The target is an ArsR family transcriptional regulator from bacteria.

Target sequence: MGDQAIDTFRSCIPLFHALGDPARQDIILLLAETERLTVNEIADQSRLSRPAISHHLKILKDQGLVVTEQQGTKRFYSLTLEDSVSMLKKLISLVEETCM

Starting nanobody sequence: EVQLLESGGGLVQPGGSLRLSCAASGRSISDYAIGWFRQAPGKGREFVATISKKALRIYYGDSVKGRFTISRDNSKNTAYLQMNSLRAEDTAVYYCAAMKIFSLIPELEEKYDYWGQGTQVTVSS

Modelled complex:
Amino acid sequence: MGDQAIDTFRSCIPLFHALGDPARQDIILLLAETERLTVNEIADQSRLSRPAISHHLKILKDQGLVVTEQQGTKRFYSLTLEDSVSMLKKLISLVEETCM
Amino acid sequence: EVQLLESGGGLVQPGGSLRLSCAASGRSISDYAIGWFRQAPGKGREFVATISKKALRIYYGDSVKGRFTISRDNSKNTAYLQMNSLRAEDTAVYYCAAMKIFSLIPELEEKYDYWGQGTQVTVSS
Repeated sequence: MGDQAIDTFRSCIPLFHALGDPARQDIILLLAETERLTVNEIADQSRLSRPAISHHLKILKDQGLVVTEQQGTKRFYSLTLEDSVSMLKKLISLVEETCM
Repeated sequence: EVQLLESGGGLVQPGGSLRLSCAASGRSISDYAIGWFRQAPGKGREFVATISKKALRIYYGDSVKGRFTISRDNSKNTAYLQMNSLRAEDTAVYYCAAMKIFSLIPELEEKYDYWGQGTQVTVSS
């Protein structure tokens, strides 16, 4: 594996950490199934507490996997996976070119 | 307002198979997660299976896991429950249900907004 491939792989470490938790995977699933939701709406559809949901949403937001939009008094979360998917595609392409 | 109509119920021998259909009208089934519940005489409704709107997640009740398969065909506006290896305990009225906001707790009846009228499945020699 070339130096460019390993550097790309390591740049994905925060993304792997964010996606590697089943609770965060479930939140991503909810937002994929329903385009946008508030923290309360996500918590209502989950076995996790609202503070736990809020914690996981902060992690996802900090890693650029969700965005927020304020609409009146409500804050809506929605997926924004484009940059993360592009990064993973770049990694896959580099691995295919150098290791396969 | 989606309307749901179950079909495919009937009498079947133990060990047999049956396929239930849940036909939607009024709205596209693609807007909903679809679940199946069943109710045996004298008992409450029991969760059977749910398939999410985009089929990203499928859930089964413990008593049917490995024997039943839920699926959906949005082009036919229909969901299905394939029931294999049927047992006498599977005898019940089977209800199709739809939820607009997908839930990670799909076994809870209150998460479903619309319900069909039910179809009878009887497993008997």

All structures and binding outcomes are predictions from modeled target–binder complexes, not measurements.

## Mutant 1: S103N

The S103N mutant is assessed first, and its predicted binding is far weaker than that of the parent sequence, here the starting nanobody. Ser103, in the binder's CDR3 loop, lies against target Gln45 and hydrogen-bonds to it. Asparagine is also polar, but its longer side chain may not fit the same geometry. The mutant cannot be placed reliably on the target, so this remains an inference.

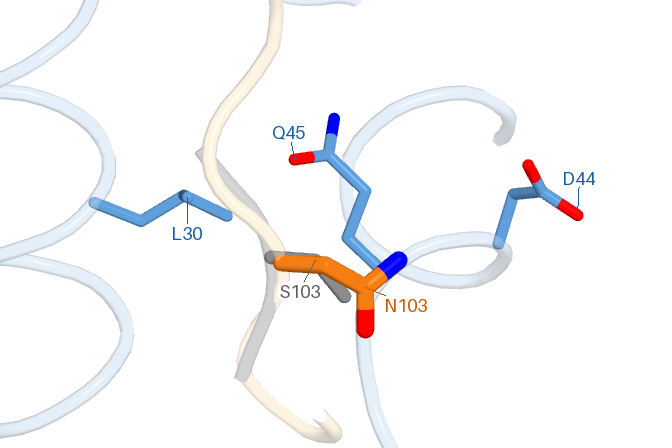
S103N beside target Leu30, Asp44 and Gln45, with the old side chain in gray, the new one in orange and target residues in blue. Here and below, any dashes link polar atoms that lie close in one sampled model; only those that persist from model to model count as bonds in the text.

## Mutant 2: F102V

F102V is predicted to make the binder less potent at binding than the parent sequence. Phe102 in CDR3 rests against target Leu29, Leu30 and Glu33, a partly hydrophobic helical surface. The shorter valine may cover less of it, although the model yields no dependable contacts for the mutant.

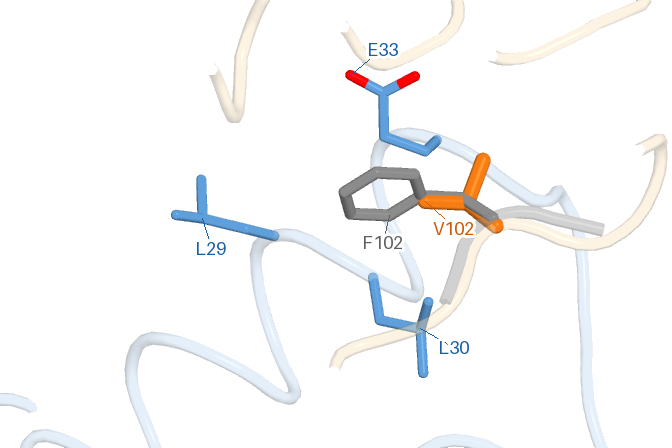
F102V with target Leu29, Leu30 and Glu33.

## Mutant 3: F102W

The F102W mutant is expected to bind much more weakly than the parent sequence. Tryptophan preserves the aromatic character facing target Leu29, Leu30 and Glu33, yet no convincing bound arrangement emerges. Its larger ring system may be hard to accommodate against the helix.

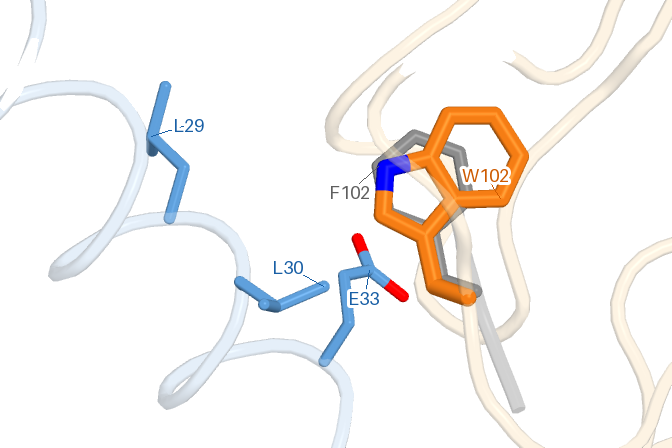
F102W with target Leu29, Leu30 and Glu33.

## Mutant 4: S52R+S103N+L104S

S52R+S103N+L104S gives far looser computed binding than the parent sequence. In the parent, binder Ser52 in CDR2 hydrogen-bonds to target Glu33, while binder Leu104 sits against target Asp26, Leu30 and Ser46. The mutant's binding mode is unresolved. S103N is very unfavorable alone, so any added cost of enlarging Ser52 or shrinking Leu104 is unknown.

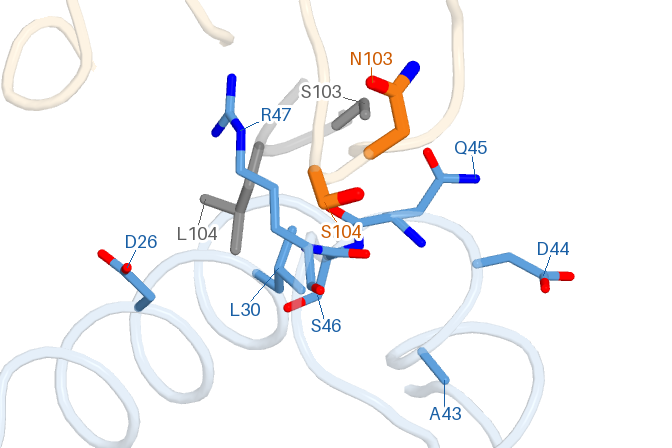
L104S and S103N overlaid on the parent's pose, near target Asp26, Leu30, Gln45 and Ser46.

## Mutant 5: S52P+R57G+K111Y

Introduced into this binder, S52P+R57G+K111Y is a major setback for predicted binding. The mutations remove the side chains behind three polar links: binder Ser52 to target Glu33, binder Arg57 to target Asp26, and binder Lys111 to the backbone of target Asp44. No reliable complex is obtained, and their contributions cannot be separated.

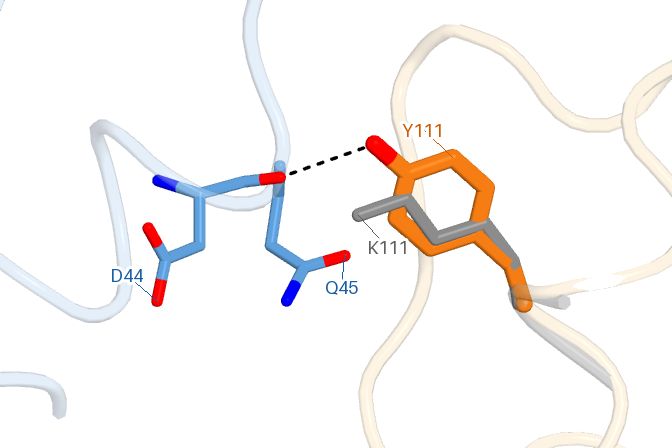
K111Y with target Asp44 and Gln45.

## Mutant 6: L104R

For the L104R mutant, modeled binding is far weaker than that of the parent sequence. Binder Leu104 contacts target Asp26, Leu30 and Ser46, and its backbone hydrogen-bonds to target Gln45 and Arg47. Arginine could in principle pair with Asp26, but the mutant has no well-defined placement. A long, charged side chain probably substitutes poorly for leucine against Leu30.

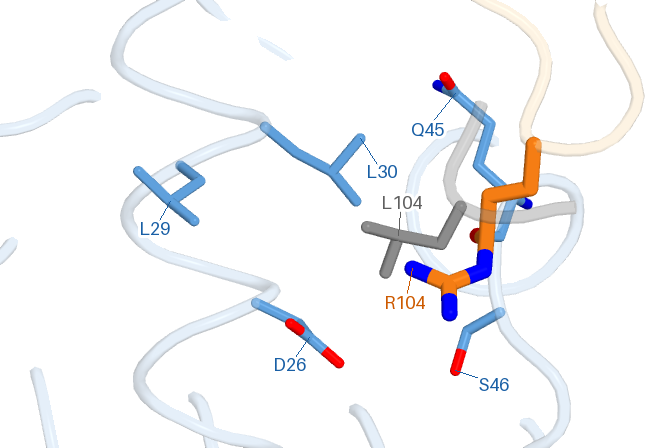
L104R with target Asp26, Leu29, Leu30, Gln45 and Ser46.

## Mutant 7: S52K+S103G+I105L

S52K+S103G+I105L is predicted to leave the binder much less able to bind than the parent sequence. Both serines lose the hydroxyls that bond to target Glu33 and Gln45, and binder residue 105, which touches target Ser46 and Arg47 in the parent, changes shape. The new contacts are uncertain, but any attraction between lysine and Glu33 appears insufficient to compensate.

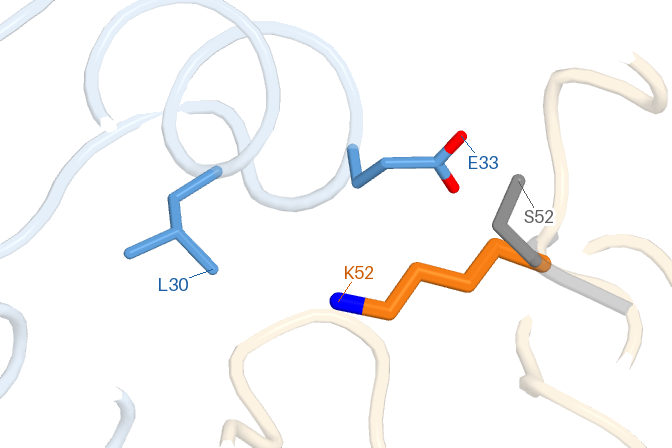
S52K overlaid on the parent's pose, with target Leu30 and Glu33.

## Mutant 8: S52F+S103G+L104D

The S52F+S103G+L104D mutant is expected to show far weaker binding than the parent sequence. The same two hydroxyls are lost, and an acidic side chain replaces binder Leu104 beside target Asp26 and Leu30. Charge repulsion and lost hydrophobic contact are plausible contributors, though there is no trustworthy structure to confirm either.

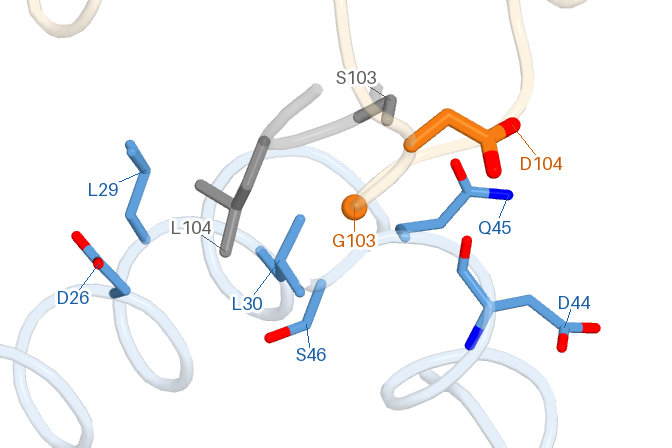
L104D and S103G overlaid on the parent's pose, near target Asp26, Leu30, Gln45 and Ser46.

## Mutant 9: A55S

A55S is essentially indistinguishable from the parent sequence in predicted binding. Binder residue 55, in CDR2, only grazes target Glu33 as either alanine or serine, which probably explains why the added hydroxyl matters little. The mutation is not retained.

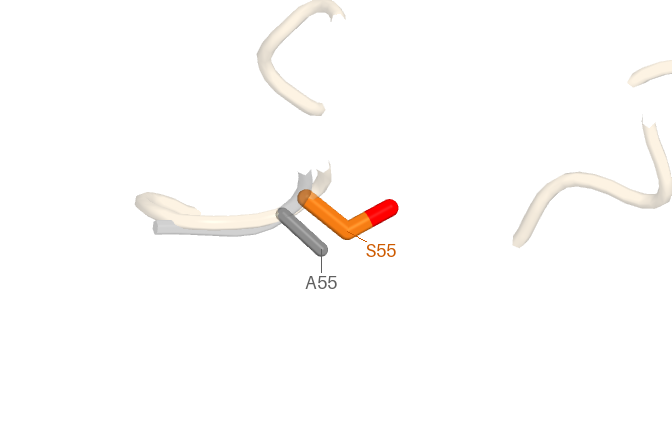
A55S, with no target residue close enough to be drawn.

## Mutant 10: F102H+S103R+I105M

In this binder, F102H+S103R+I105M is a large setback for computed binding. A more polar ring replaces the phenylalanine facing target Leu29 and Leu30, a bulky arginine replaces the serine bonded to target Gln45, and flexible methionine replaces the isoleucine beside target Arg47. The model settles on no clear complex, and no single mutation can be blamed.

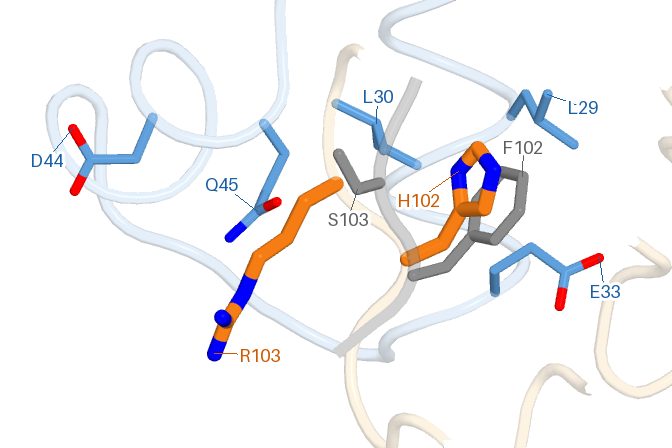
F102H and S103R overlaid on the parent's pose, with target Leu29, Leu30, Glu33, Asp44 and Gln45.

## Mutant 11: R57M

The R57M mutant has stronger predicted binding than the parent sequence. Binder Arg57 forms a salt bridge with target Asp26 and touches Leu29, whereas methionine gives up the bridge and lies across target Leu29, Leu30 and Glu33. Nearby, binder Leu56 trades contact with target Leu29 for Ala32 and gains a backbone hydrogen bond to Glu33, while binder Phe102 loses its Glu33 contact.

A flexible, nonpolar side chain plausibly suits the two target leucines well enough to outweigh the salt bridge, whose charges pay a price for shedding water. This mutant becomes the parent sequence.

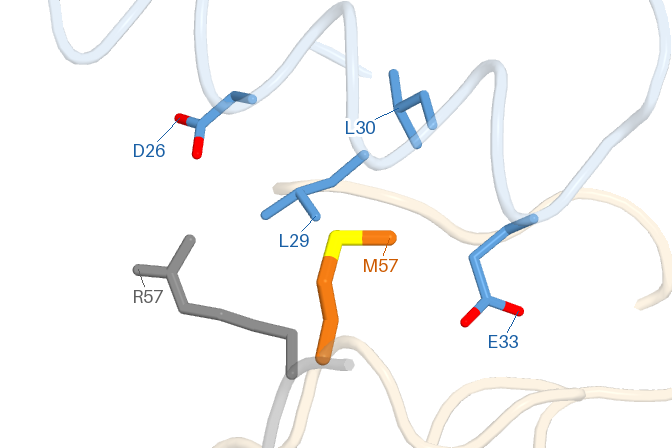
R57M with target Asp26, Leu29, Leu30 and Glu33.

## Mutant 12: I101T+F102I+S103R

I101T+F102I+S103R is predicted to render the binder far less potent at binding than the parent sequence. In the parent, binder Ile101 contacts target Leu37 and Gln45, binder Phe102 contacts target Leu30, and binder Ser103 bonds to Gln45. The mutant's contacts cannot be assigned. As in every earlier replacement of Ser103, loss of that hydrogen bond may contribute.

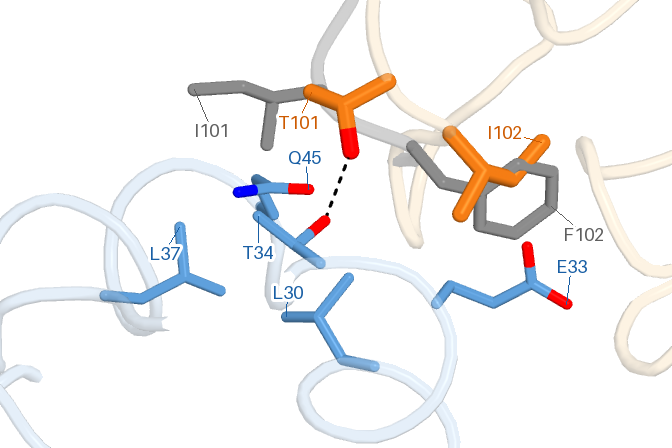
I101T and F102I with target Leu30, Glu33, Thr34, Leu37 and Gln45.

## Mutant 13: I101L

The I101L mutant is expected to bind on par with the parent sequence. Leucine keeps the contacts of isoleucine with target Leu37 and Gln45 and adds one with target Thr34, without evident benefit. The position seems to accept either aliphatic isomer, and the parent keeps Ile101.

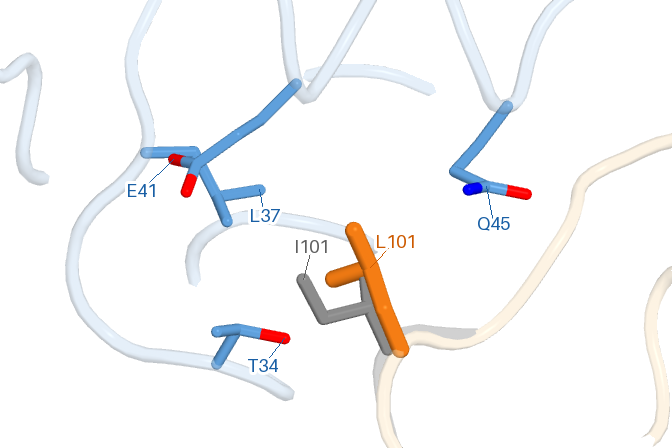
I101L with target Thr34, Leu37, Glu41 and Gln45.

## Mutant 14: A33G+I101L+F102T

A33G+I101L+F102T gives tighter modeled binding than the parent sequence. Binder Thr102 touches both target Leu30 and Glu33, where Phe102 reaches only Leu30. Binder Leu101 merely brushes target Gln45, giving up the packing of Ile101 on Leu37 and Gln45. Binder residue 33, in CDR1, makes no persistent target contact as alanine or glycine.

The compact, partly polar threonine may suit a site bordered by leucine and glutamate, while glycine could alter the loops indirectly. I101L is neutral alone, but neither other mutation is isolated, so the gain belongs to the combination. All three join R57M in the parent sequence.

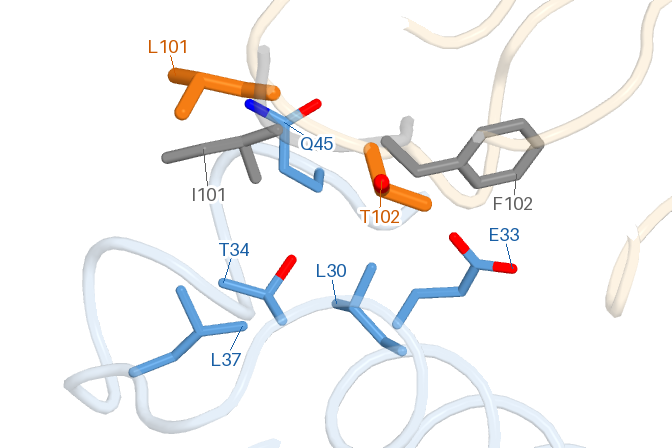
F102T and I101L with target Leu30, Glu33, Thr34, Leu37 and Gln45.

## Mutant 15: K54R+L56Y+T102L

Introducing K54R+L56Y+T102L is a severe setback for predicted binding. Binder Lys54 and Leu56 hold target Ala32 and Glu33 through packing and hydrogen bonds, and binder Thr102 also meets Glu33. All three replacements are larger and may crowd this region, but the mutant's placement is too uncertain to tell.

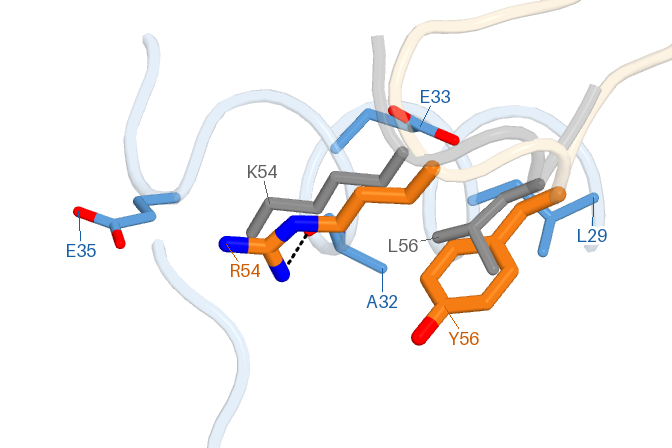
K54R and L56Y with target Leu29, Ala32, Glu33 and Glu35.

## Mutant 16: S52G+L104G+I105P

For S52G+L104G+I105P, computed binding is much weaker than that of the parent sequence. The glycines remove the hydroxyl bonded to target Glu33 and the leucine side chain lying against target Asp26, Leu30 and Ser46. Proline replaces the isoleucine touching target Gln45 and Arg47 and could distort the neighboring backbone hydrogen bond to Gln45. No credible bound structure distinguishes these effects.

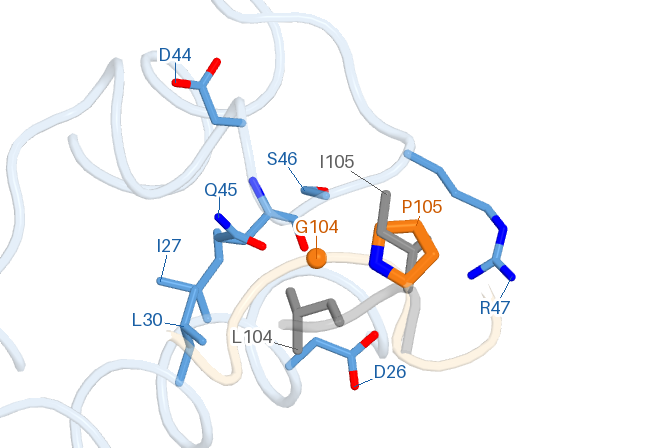
L104G and I105P overlaid on the parent's pose, near target Asp26, Leu30, Gln45, Ser46 and Arg47.

## Mutant 17: K111H

K111H is predicted to make the binder less effective at binding than the parent sequence. Histidine preserves the lysine's hydrogen bond to the backbone of target Asp44 and adds packing and a hydrogen bond with target Gln45. Binder Leu101, Thr102 and Ile105 also gain interactions with target Gln45, Glu33 and Ser46, respectively.

However, binder Ser103 loses both its bond and its packing with Gln45, and binder Met57 loses contact with Glu33. Histidine may compete with Ser103 for Gln45, displacing an interaction worth more than those gained.

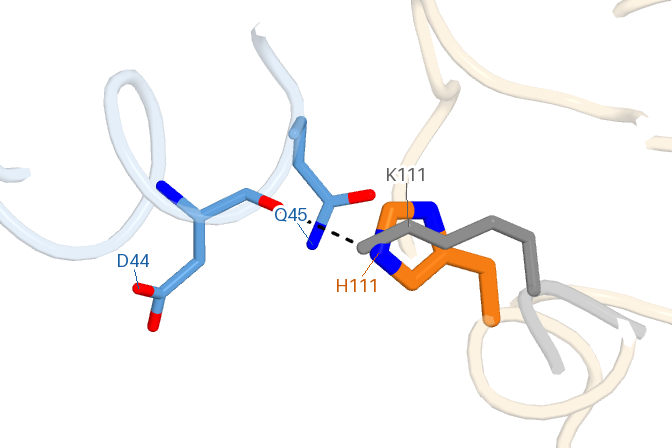
K111H with target Asp44 and Gln45.

## Mutant 18: S52G+T102F+K111R

The S52G+T102F+K111R mutant is expected to bind far more weakly than the parent sequence. Binder Gly52 loses the hydrogen bond to target Glu33 and scarcely reaches it, while binder Phe102 keeps target Leu30 but not Glu33. Binder Arg111 retains the bond to the backbone of target Asp44.

Binder Met57 gains a backbone bond to Glu33, and binder Leu101 gains contacts with target Thr34 and Gln45. Reduced side-chain contact with Glu33 may outweigh these additions, although the mutations are not separated.

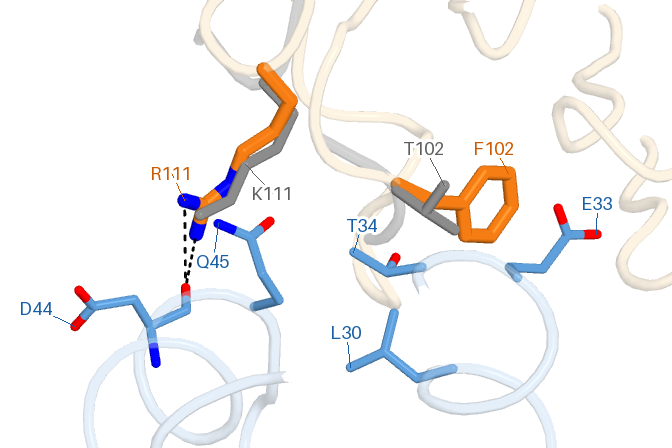
T102F and K111R with target Leu30, Glu33, Thr34, Asp44 and Gln45.

## Mutant 19: T102W

T102W gives much looser predicted binding than the parent sequence. Tryptophan contacts target Leu30 and Glu33 just as threonine does. Binder Leu101 gains target Thr34 and Gln45, and binder Met57 loses Glu33. These shifts do not explain so large a drop, but excess bulk would fit both this result and F102W.

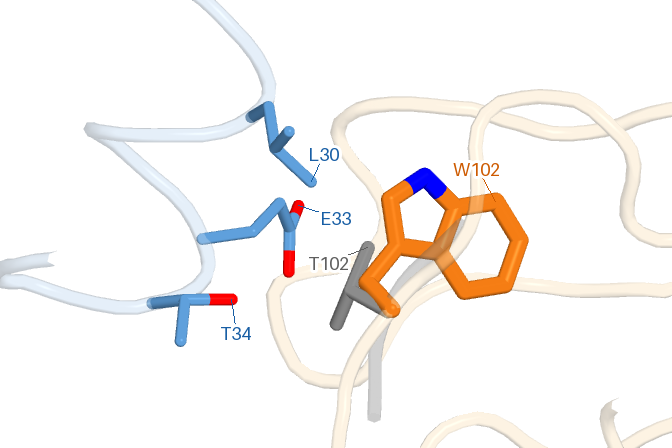
T102W with target Leu30, Glu33 and Thr34.

## Final design and target preferences

The best design is mutant 14, which carries A33G+R57M+I101L+F102T relative to the start. It is predicted to bind far better than the starting nanobody, and its interface is modeled with moderate confidence.

Final sequence: EVQLLESGGGLVQPGGSLRLSCAASGRSISDYGIGWFRQAPGKGREFVATISKKALMIYYGDSVKGRFTISRDNSKNTAYLQMNSLRAEDTAVYYCAAMKLTSLIPELEEKYDYWGQGTQVTVSS

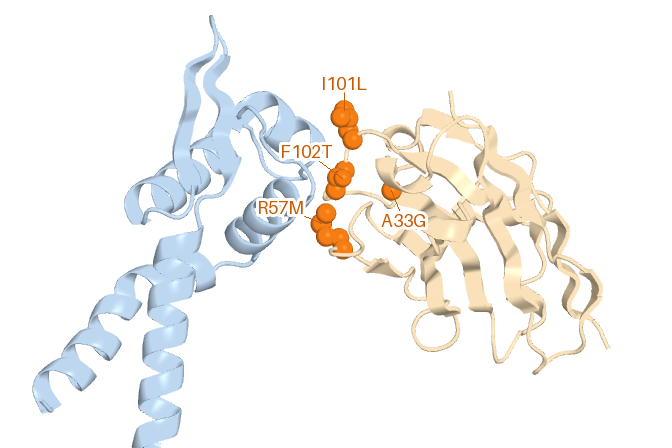
The final complex, with the target in pale blue, the binder in pale orange and side chains that differ from the start as orange spheres.

The predictions favor a binder that engages two parts of the target. Around target Glu33, binder Ser52 supplies a small hydrogen-bonding side chain, supported by backbone bonds from binder Lys53, Lys54 and Leu56. Beside target Leu29, nonpolar methionine is preferred to arginine at binder position 57. Threonine serves at position 102 in the company of Gly33 and Leu101, but small size is no guarantee, since valine fares worse than phenylalanine in the starting background.

Along target Asp44 to Arg47, the favored binder keeps the hydroxyl of Ser103 for Gln45, aliphatic Leu104 and Ile105 for packing, acidic Glu107 for a salt bridge with Arg47 (never varied here), and Lys111 for the Asp44 backbone. Binder positions 55 and 101 tolerate the conservative changes tried. The predictions disfavor tryptophan at 102, asparagine at 103, arginine at 104 and histidine at 111, as well as every tested combination that replaces Ser52, Ser103 or Leu104.